Side-chain replacements in an antibody Fv against an ABM domain-containing protein

The target was an ABM domain-containing protein with this sequence: MPTLPSDSVCSLAPVFAIQPDQVEAFKRLGEAMLQRTQSEPGCLYYGFCYDGATARCREGYRDAQALLAHLDNVGDLLEQAQAIATLERFEVFGAADQLEQLREPLAALNARFFVMAEGFRR

The starting Fv was: VH: QVQLVQSGAEVKKPGSSVKVSCKASGYTLYLGRIHWVRQAPGQGLEWIGVIRPVTDYTAYNQKFKGRATITADKSTSTAYMELSSLRSEDTAVYYCARIIFPFLASPNNHAVWGQGTLVTVSS VL: QIQLTQSPSSLSASVGDRVTITCSASSSVNLMYWYQQKPGKAPKAWIYKASNLASGVPSRFSGSGSGTDYTLTISSLQPEDFATYYCQQSSSDPLTFGGGTKVEIK

This is the structural model for those sequences.
């Protein structure tokens, strides 16, 4: 019998390719997004991670609406980021019923959706 | 496809209040921001304010500060705009609109407007 | 607040004419939208992010510009293009609209 809660988190896995001379500028945008995201009650974890001029974000949300609220909350900063970086991949993970809520809103990003099979989260 | 359906036309006396509703419908729930915009007869578009329904964050045009109240009910996917202390110059068509933030915009999904609600303020 | 000034406020042109509508911002913006509104109807999304056509908008329409100066162009005016066109900026709150340009066909 499972004793751990099912993993119901909606997570994003973006990949940004930063223009080589703009890495420090991108990091400043990342810090601004981190500061603004701290007020989101539906954000469960959030942080940018760097390998040279490649950025990723480890981020998880309570549900699809919290994920969309985040993209709305930091949308202006994401627009500034796209002036100095290319969004190479945008992958979304979560339960099927949550991902269905995201397909239309995220269509412009060419998002790829991965339905969670089985999982747990402490 | 998301549609925004507004409540019906209203006739109001000066000094009273009006509350206009805006319901998002379709399989894709409204997600993000709902803006309120009005248009007096023969005139242009005027922004009233915005709500982010998930967080209940609101912002208002200063012209309407103290008179306009924007709320949302997430369980019914409905936003509301209430305007108090009505005057004759408040006669207008009131629109709700979902204006998607540009990062998420696409040819089919960047701005959706409700059909409009005529509010007539007369004695 | 960023003020948007559209020019002209109205115009009359013949079918087949090239029509240009301008929108000038009081300070630099990077997120400009255009709407078409016909009498008695809600505004309809027309151009987003300055130059991208909304779905179903005829290719005779185009948008261009950056900074403070933006244009909407109709390359060959058609009878169904009779409407009022509004620009709108989303670069900073509050959102603001241009005064509109009424296009009449003669």
């Amino acid at each position: 019998m499972p004793t751990l809660p099912s993993d119901s988190v909606c997570s994003l896995a973006p990949v940004f390719a930063i223009q080589p001379d703009q890495v420090e500028a991108f990091k400043r945008l990342g810090e601004a997004m981190l500061q603004r995201t701290q007020s989101e009650p539906g954000c469960l974890y959030y942080g940018f991670c760097y390998d040279g001029a490649t950025a990723r974000c480890r981020e998880g949300y309570r549900d699809a609406q919290a994920l969309l609220a985040h993209l709305d909350n930091v949308g202006d900063l994401l627009e500034q980021a796209q002036a100095i970086a290319t969004l190479e991949r945008f992958e979304v993970f979560g339960a099927a019923d949550q991902l269905e809520q995201l397909r239309e809103p995220l269509a412009a990003l060419n998002a790829r959706f991965f339905v969670m099979a089985e999982g747990f989260r402490r | 496809q998301v549609q925004l359906v507004q409540s019906g036309a209203e006739v109001k006396k000066p000094g009273s209040s009006v509350k206009v509703s805006c319901k998002a419908s379709g399989y894709t729930l409204y997600l993000g921001r709902i803006h309120w915009v009005r248009q007096a007869p023969g005139q242009g578009l005027e922004w009233i304010g915005v709500i982010r329904p998930v967080t209940d964050y609101t912002a208002y045009n200063q012209k309407f500060k103290g008179r306009a109240t924007i709320t949302a009910d997430k369980s019914t996917s409905t936003a509301y705009m209430e305007l108090s202390s009505l005057r004759s110059e408040d006669t207008a068509v009131y629109y709700c609109a979902r204006i998607i933030f540009p990062f998420l915009a696409s040819p089919n999904n960047h701005a959706v407007w409700g059909q409009g609600t005529l509010v007539t303020v007369s004695s | 607040q960023i003020q948007l000034t559209q020019s002209p406020s109205s115009l009359s042109a013949s079918v087949g004419d090239r029509v240009t509508i301008t929108c000038s911002a009081s300070s630099s913006v990077n997120l400009m939208y255009w709407y078409q509104q016909k009498p008695g109807k809600a505004p309809k999304a027309w151009i987003y992010k300055a130059s991208n056509l909304a779905s179903g908008v005829p290719s005779r329409f185009s948008g261009s510009g950056s900074g403070t100066d933006y244009t909407l162009t109709i390359s060959s005016l058609q009878p169904e293009d009779f409407a009022t066109y509004y620009c709108q900026q989303s670069s900073s709150d509050p959102l603001t609209f241009g005064g509109g340009t009424k296009v009449e066909i003669k």

All structures and binding effects described here were predicted by computation, and none was measured.

Round 1 combined T28N, F101N and N109W in the heavy chain (HC, with LC for the light chain, each numbered sequentially). HC Thr28 had grazed target Gln101, HC Phe101 had rested against target Gly75 and Asp76, and HC Asn109 had made no lasting contact. The computed result was weaker binding, so the start remained the working design. The variant could not be placed reliably on the target. Losing an aromatic ring from the helix surface was a plausible cause, but the three effects could not be separated.

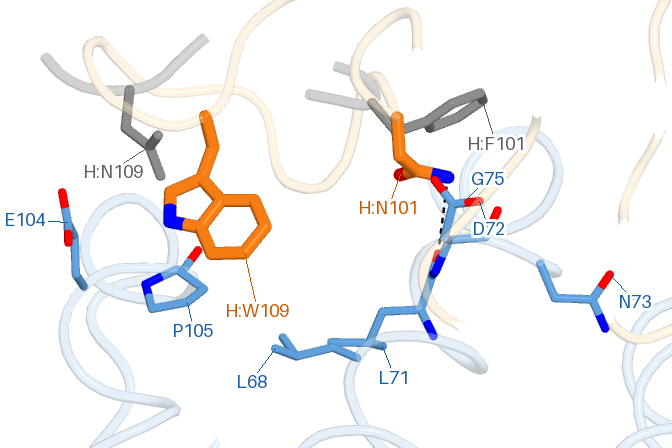
HC F101N and N109W near target Leu71, Asp72, Gly75 and Pro105, with old side chains gray, new ones orange and target residues blue. These views use one predicted model apiece and draw its polar contacts as dashes; some don't hold up in repeat predictions, and the text doesn't count them.

Round 2 tried HC L31S in CDR-H1, where the leucine had no consistent contact with the target. The replacement was judged likely to harm binding and was dropped. No dependable binding mode emerged. Lost contacts could not explain this, though a small polar residue may have supported the loop less well than a hydrophobic one.

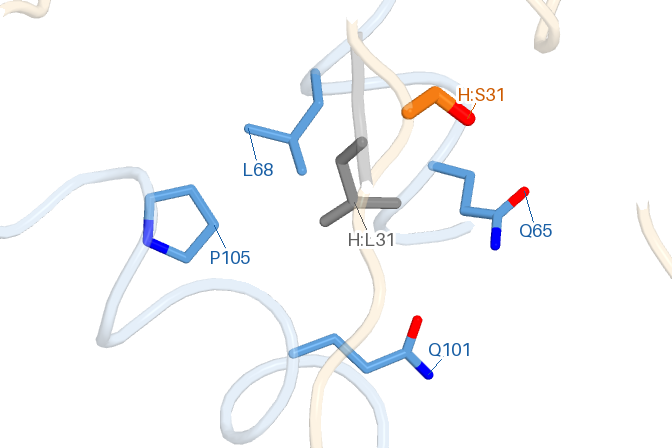
HC L31S laid onto the earlier design's pose, near target Gln65, Leu68, Gln101 and Pro105.

Round 3 replaced the same noncontacting leucine through HC L31V. The predicted interaction was essentially undisturbed, and the working design stayed as it was. The valine lay against target Leu68 and Ala69, and HC Val54 reached target Asn73. HC Arg33 gained a salt bridge to target Asp76 but also approached the positive charge of target Arg36, which may have offset the gains. Valine presumably preserved the hydrophobic character that serine lacked.

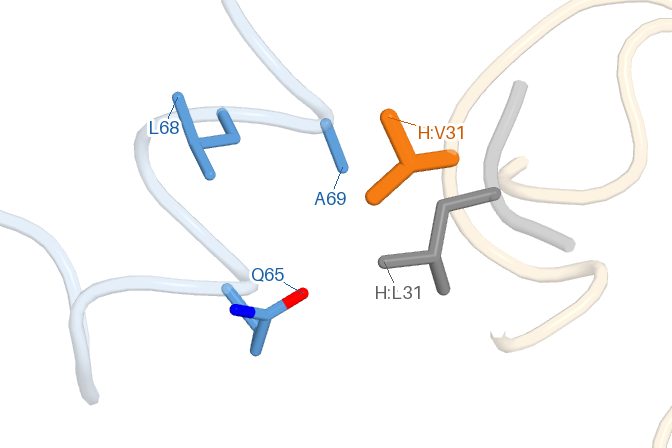
HC L31V near target Gln65, Leu68 and Ala69, with the old binder laid onto the new pose.

Round 4 made HC R98S at the base of CDR-H3, where the arginine had no regular partner on the target. In terms of predicted binding, the variant was inferior to the working design and was set aside. Its position on the target was uncertain. An arginine here often helps shape CDR-H3, so the cost may have been indirect.

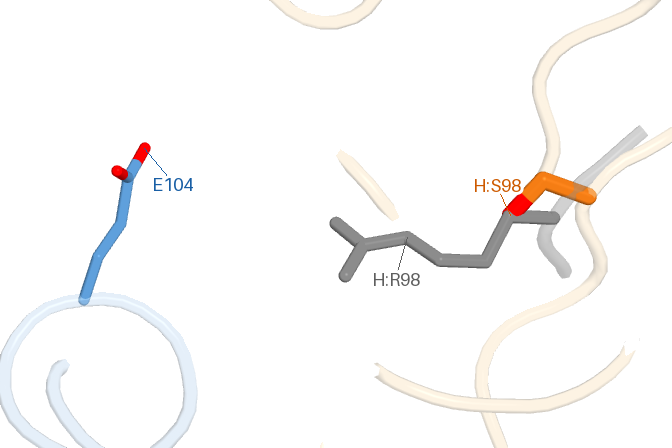
HC R98S, shown with target Glu104.

Round 5 combined HC R98S with P102L and L104V in the same loop. HC Arg98 had no steady contact, whereas HC Pro102 had touched target Glu79, and HC Leu104 had met target Leu71 and Leu109. The computed verdict was a loss, and none was kept. No convincing complex was obtained. Removing a rigid proline and shortening a hydrophobic side chain could both have mattered, but R98S had already been unfavorable alone.

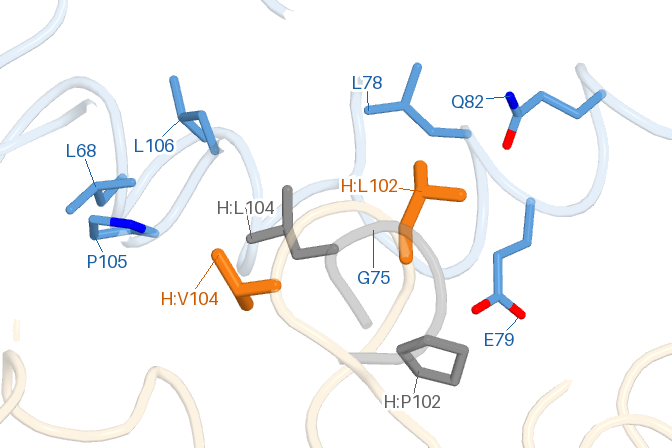
HC L104V and P102L, with target residues including Leu68, Leu78, Glu79 and Leu106.

Round 6 tested HC F103R. This CDR-H3 phenylalanine had sat among target Leu78, Glu79, Gln82 and Leu109, with its backbone hydrogen-bonded to Glu79. The calculation gave weaker binding, so phenylalanine stayed. The arginine variant had no well-defined placement. Despite the nearby glutamate, a charged group was probably a poor substitute for a ring lying against leucines.

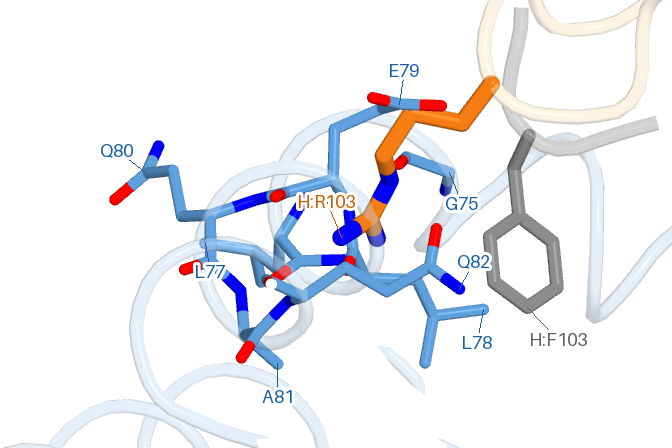
HC F103R laid onto the earlier design's pose, near target Gly75, Leu78, Glu79 and Gln82.

Round 7 made HC R52A in CDR-H2, where the arginine had only brushed target Asn73. The replacement was predicted to benefit binding, and the variant became the working design. The alanine just reached target Asp72. Elsewhere, HC Tyr30 gained contact with target Leu68, and HC Phe101 with target Asp72. HC Arg33 lost its salt bridge to target Asp72 and neared target Arg36, while HC Phe103 left target Gln82. With such mixed changes the reason was unclear, but removing a bulky, little-used side chain may have let this version of the binder settle better.

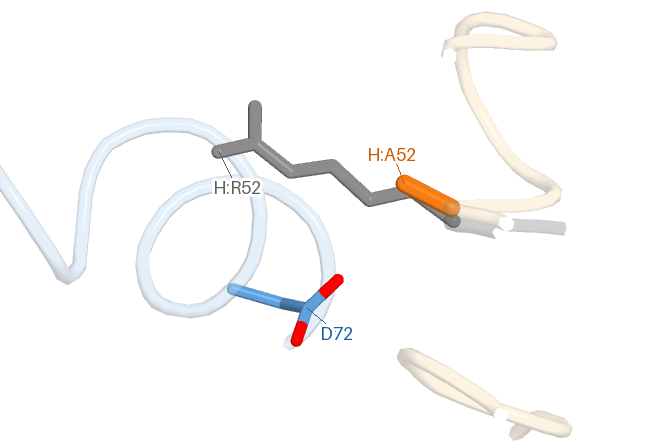
HC R52A beside target Asp72, with the old binder laid onto the new pose.

Round 8 removed a hydroxyl from CDR-H1 with HC Y30F. The tyrosine had lain across target Leu68, Ala69 and Asp72. The replacement undermined the modelled interaction and was not kept. The binder shifted, leaving the phenylalanine only skimming target Gln65 and Leu68. HC Tyr27, Leu31 and Phe101 picked up target Gln101, Pro105 and Leu71, respectively. However, HC Phe101 lost target Asp76, and HC Arg33 moved away from target Arg36 and stopped packing against Asp72. The hydroxyl seemed to help position the binder, although no hydrogen bond from it was identified.

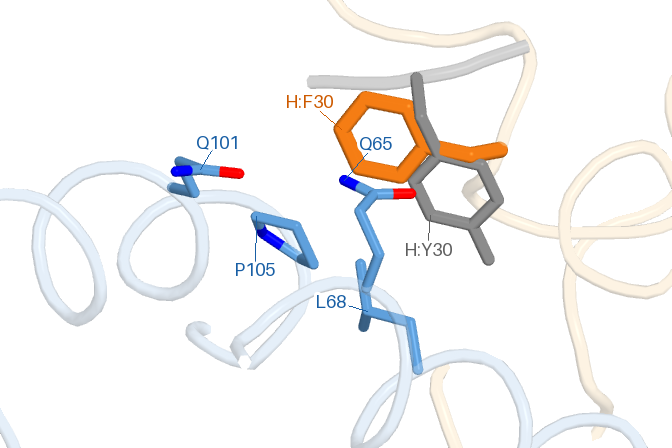
HC Y30F near target Gln65, Leu68, Gln101 and Pro105, with the old binder laid onto the new pose.

Round 9 tried HC Y30V, removing the whole ring that had covered target Leu68, Ala69 and Asp72. For binding, this was expected to make the variant far inferior to the working design, so tyrosine stayed. No trustworthy arrangement of the complex was found. Valine was probably too short to span that stretch of helix, which would fit the milder loss with phenylalanine.

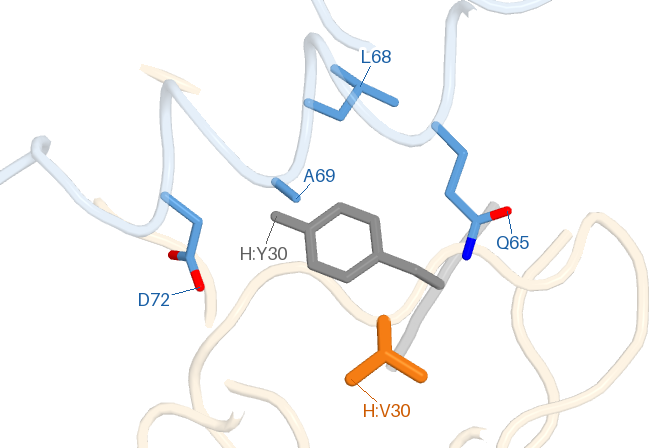
HC Y30V beside target Gln65, Leu68, Ala69 and Asp72.

Round 10 made LC M32Y in CDR-L1, where the methionine had not steadily engaged the target. The predicted verdict was a gain, and the replacement joined HC R52A in the working design. The tyrosine leaned against target Glu79, a residue also contacted by CDR-H3. Its broad ring with a polar tip probably extended the interface in a way that suited this acidic edge.

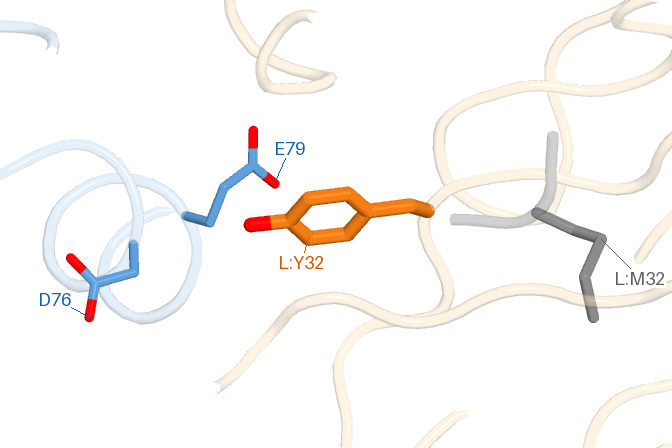
LC M32Y beside target Asp76 and Glu79.

Round 11 repeated HC L31V on the updated working design, in which the leucine still lacked a stable contact. Computed binding was about the same, and leucine was retained. This time the valine did not engage the target either, so exchanging one aliphatic residue for another apparently changed little.

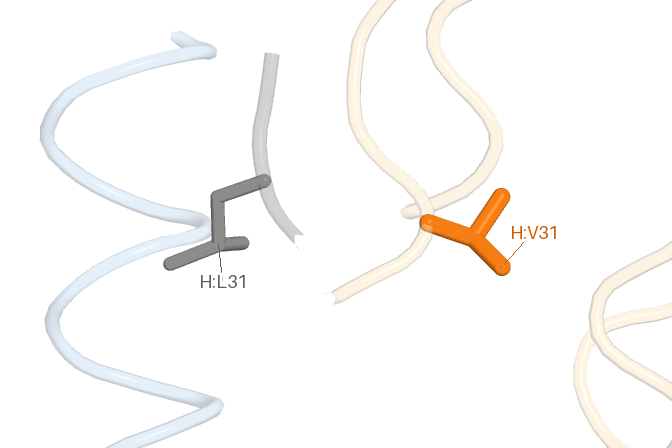
HC L31V with the old binder laid onto the new pose and no target residue close enough to draw.

Round 12 combined HC R33Y, V54L and P102D. HC Arg33 had packed against target Asp72, forming a salt bridge with it and a hydrogen bond to its backbone. HC Val54 had touched target Ala69, and HC Pro102 target Glu79. The set was predicted to be strongly detrimental to binding and was discarded. The variant could not be positioned with confidence. Losing the charge pair, crowding target Ala69 and putting an acid beside target Glu79 were all possible causes, and none was tested alone.

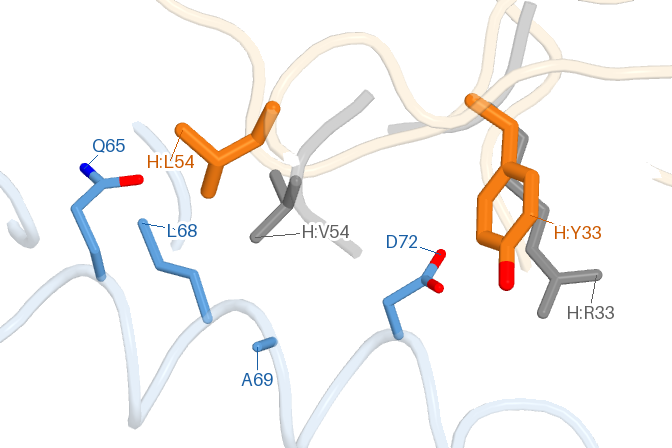
HC R33Y and V54L laid onto the earlier design's pose, near target Gln65, Leu68, Ala69 and Asp72.

Round 13 introduced HC I100P in CDR-H3, at an isoleucine with no persistent target contact. This left the predicted interaction largely undisturbed, and it was not carried forward. The proline also stayed off the target, and the loop apparently tolerated its more restricted backbone.

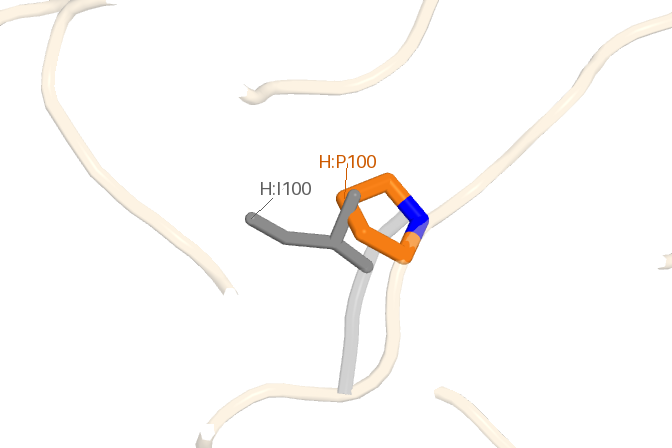
HC I100P, with no target residue near enough to be shown.

Round 14 combined HC T28N, L31V and A52R, the last restoring the original arginine. HC Thr28 and Leu31 had no steady contacts, and HC Ala52 had lightly touched target Asp72. In predicted binding the variant was superior, and it became the working design. HC Asn28 grazed target Gln65, and HC Val31 nestled against target Gln65 and Leu68. HC Arg52 hydrogen-bonded to target Asn73 and lay against target Arg36 despite their like charges. HC Arg33 added a salt bridge to target Asp76, and HC Val54 reached target Asn73. Since L31V alone had been neutral and removing Arg52 had earlier helped, the benefit probably depended on context, and no single replacement could be credited.

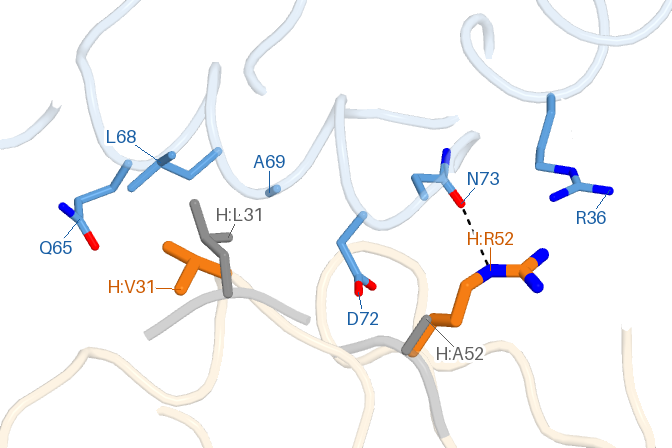
HC L31V and A52R near target Arg36, Gln65, Leu68 and Asn73, with the old binder laid onto the new pose.

Round 15 tested HC P102R, where the proline had rested on target Glu79. The computed verdict was neutral, so proline stayed. The arginine hydrogen-bonded to target Glu79 through its backbone, without forming a salt bridge. HC Phe103 lost its own backbone bond to that glutamate, and HC Tyr30 lost contact with target Gln65. It looked like a roughly even trade.

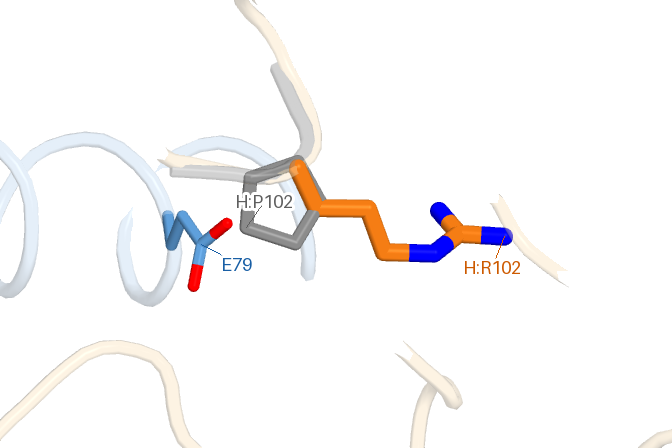
HC P102R beside target Glu79.

Round 16 made LC S90Y in CDR-L3, at a serine with no sustained target contact. Binding was computed to be practically unaltered, and the working design stood. The tyrosine found no partner on the target either, presumably because this position lay too far from it.

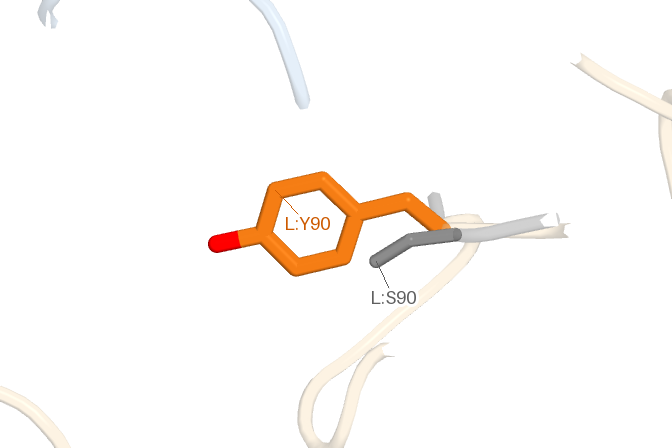
LC S90Y, with no target residue within drawing distance.

Round 17 tried HC N28Y, where the asparagine had made only glancing contact with target Gln65. The replacement was expected to be highly detrimental to binding and was rejected. The tyrosine pressed against target Gln65, but HC Tyr30 lost target Ala69, and HC Phe101 and Pro102 both lost target Glu79. Extra bulk at this edge may have levered the central contacts apart.

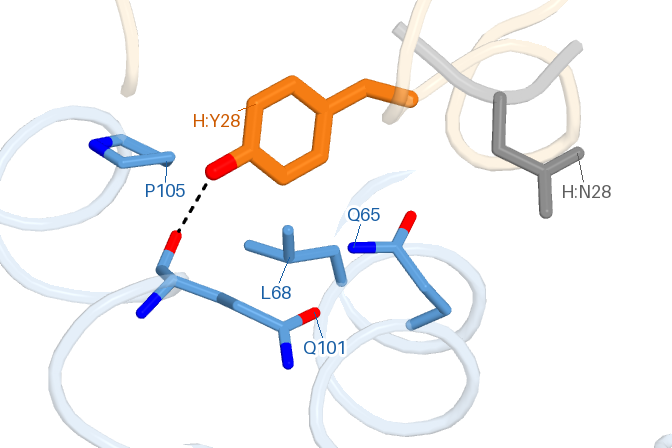
HC N28Y near target Gln65, Leu68, Gln101 and Pro105.

The best design overall came from round 14 and was predicted to bind far better than the start. With HC Arg52 restored, it differed from the start only by HC T28N, HC L31V and LC M32Y.

Its sequence was: VH: QVQLVQSGAEVKKPGSSVKVSCKASGYNLYVGRIHWVRQAPGQGLEWIGVIRPVTDYTAYNQKFKGRATITADKSTSTAYMELSSLRSEDTAVYYCARIIFPFLASPNNHAVWGQGTLVTVSS VL: QIQLTQSPSSLSASVGDRVTITCSASSSVNLYYWYQQKPGKAPKAWIYKASNLASGVPSRFSGSGSGTDYTLTISSLQPEDFATYYCQQSSSDPLTFGGGTKVEIK

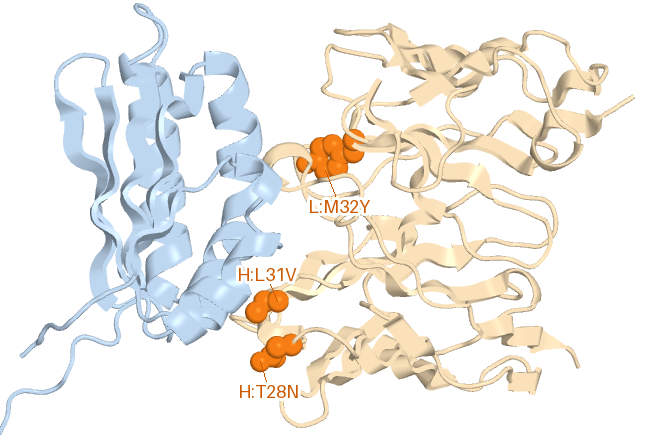
The whole final complex, with the target pale blue, the binder pale orange and side chains that differ from the start as orange spheres.

Overall, the predictions favored a binder that covered the target's helical surface from Gln65 to Glu79 and reached Leu109. That meant aromatic rings at HC 101, over target Gly75 and its neighbors, and at HC 103, against target Leu78 and Leu109, with HC Leu104 alongside. Tyrosine was preferred at HC 30 and LC 32. HC Arg33 supplied the positive charge for target Asp72 and Asp76, while HC Val31 and Val54 provided compact hydrophobic packing. The choice between alanine and arginine at HC 52 appeared to depend on the surrounding residues, and HC 102 accepted proline or arginine.

The predictions argued against a bulky ring at HC 28, trimming HC Tyr30, and arginine on the leucine patch under HC 103. They also disfavored serine at HC 31 or HC 98, even though the original residues there made no steady contact with the target.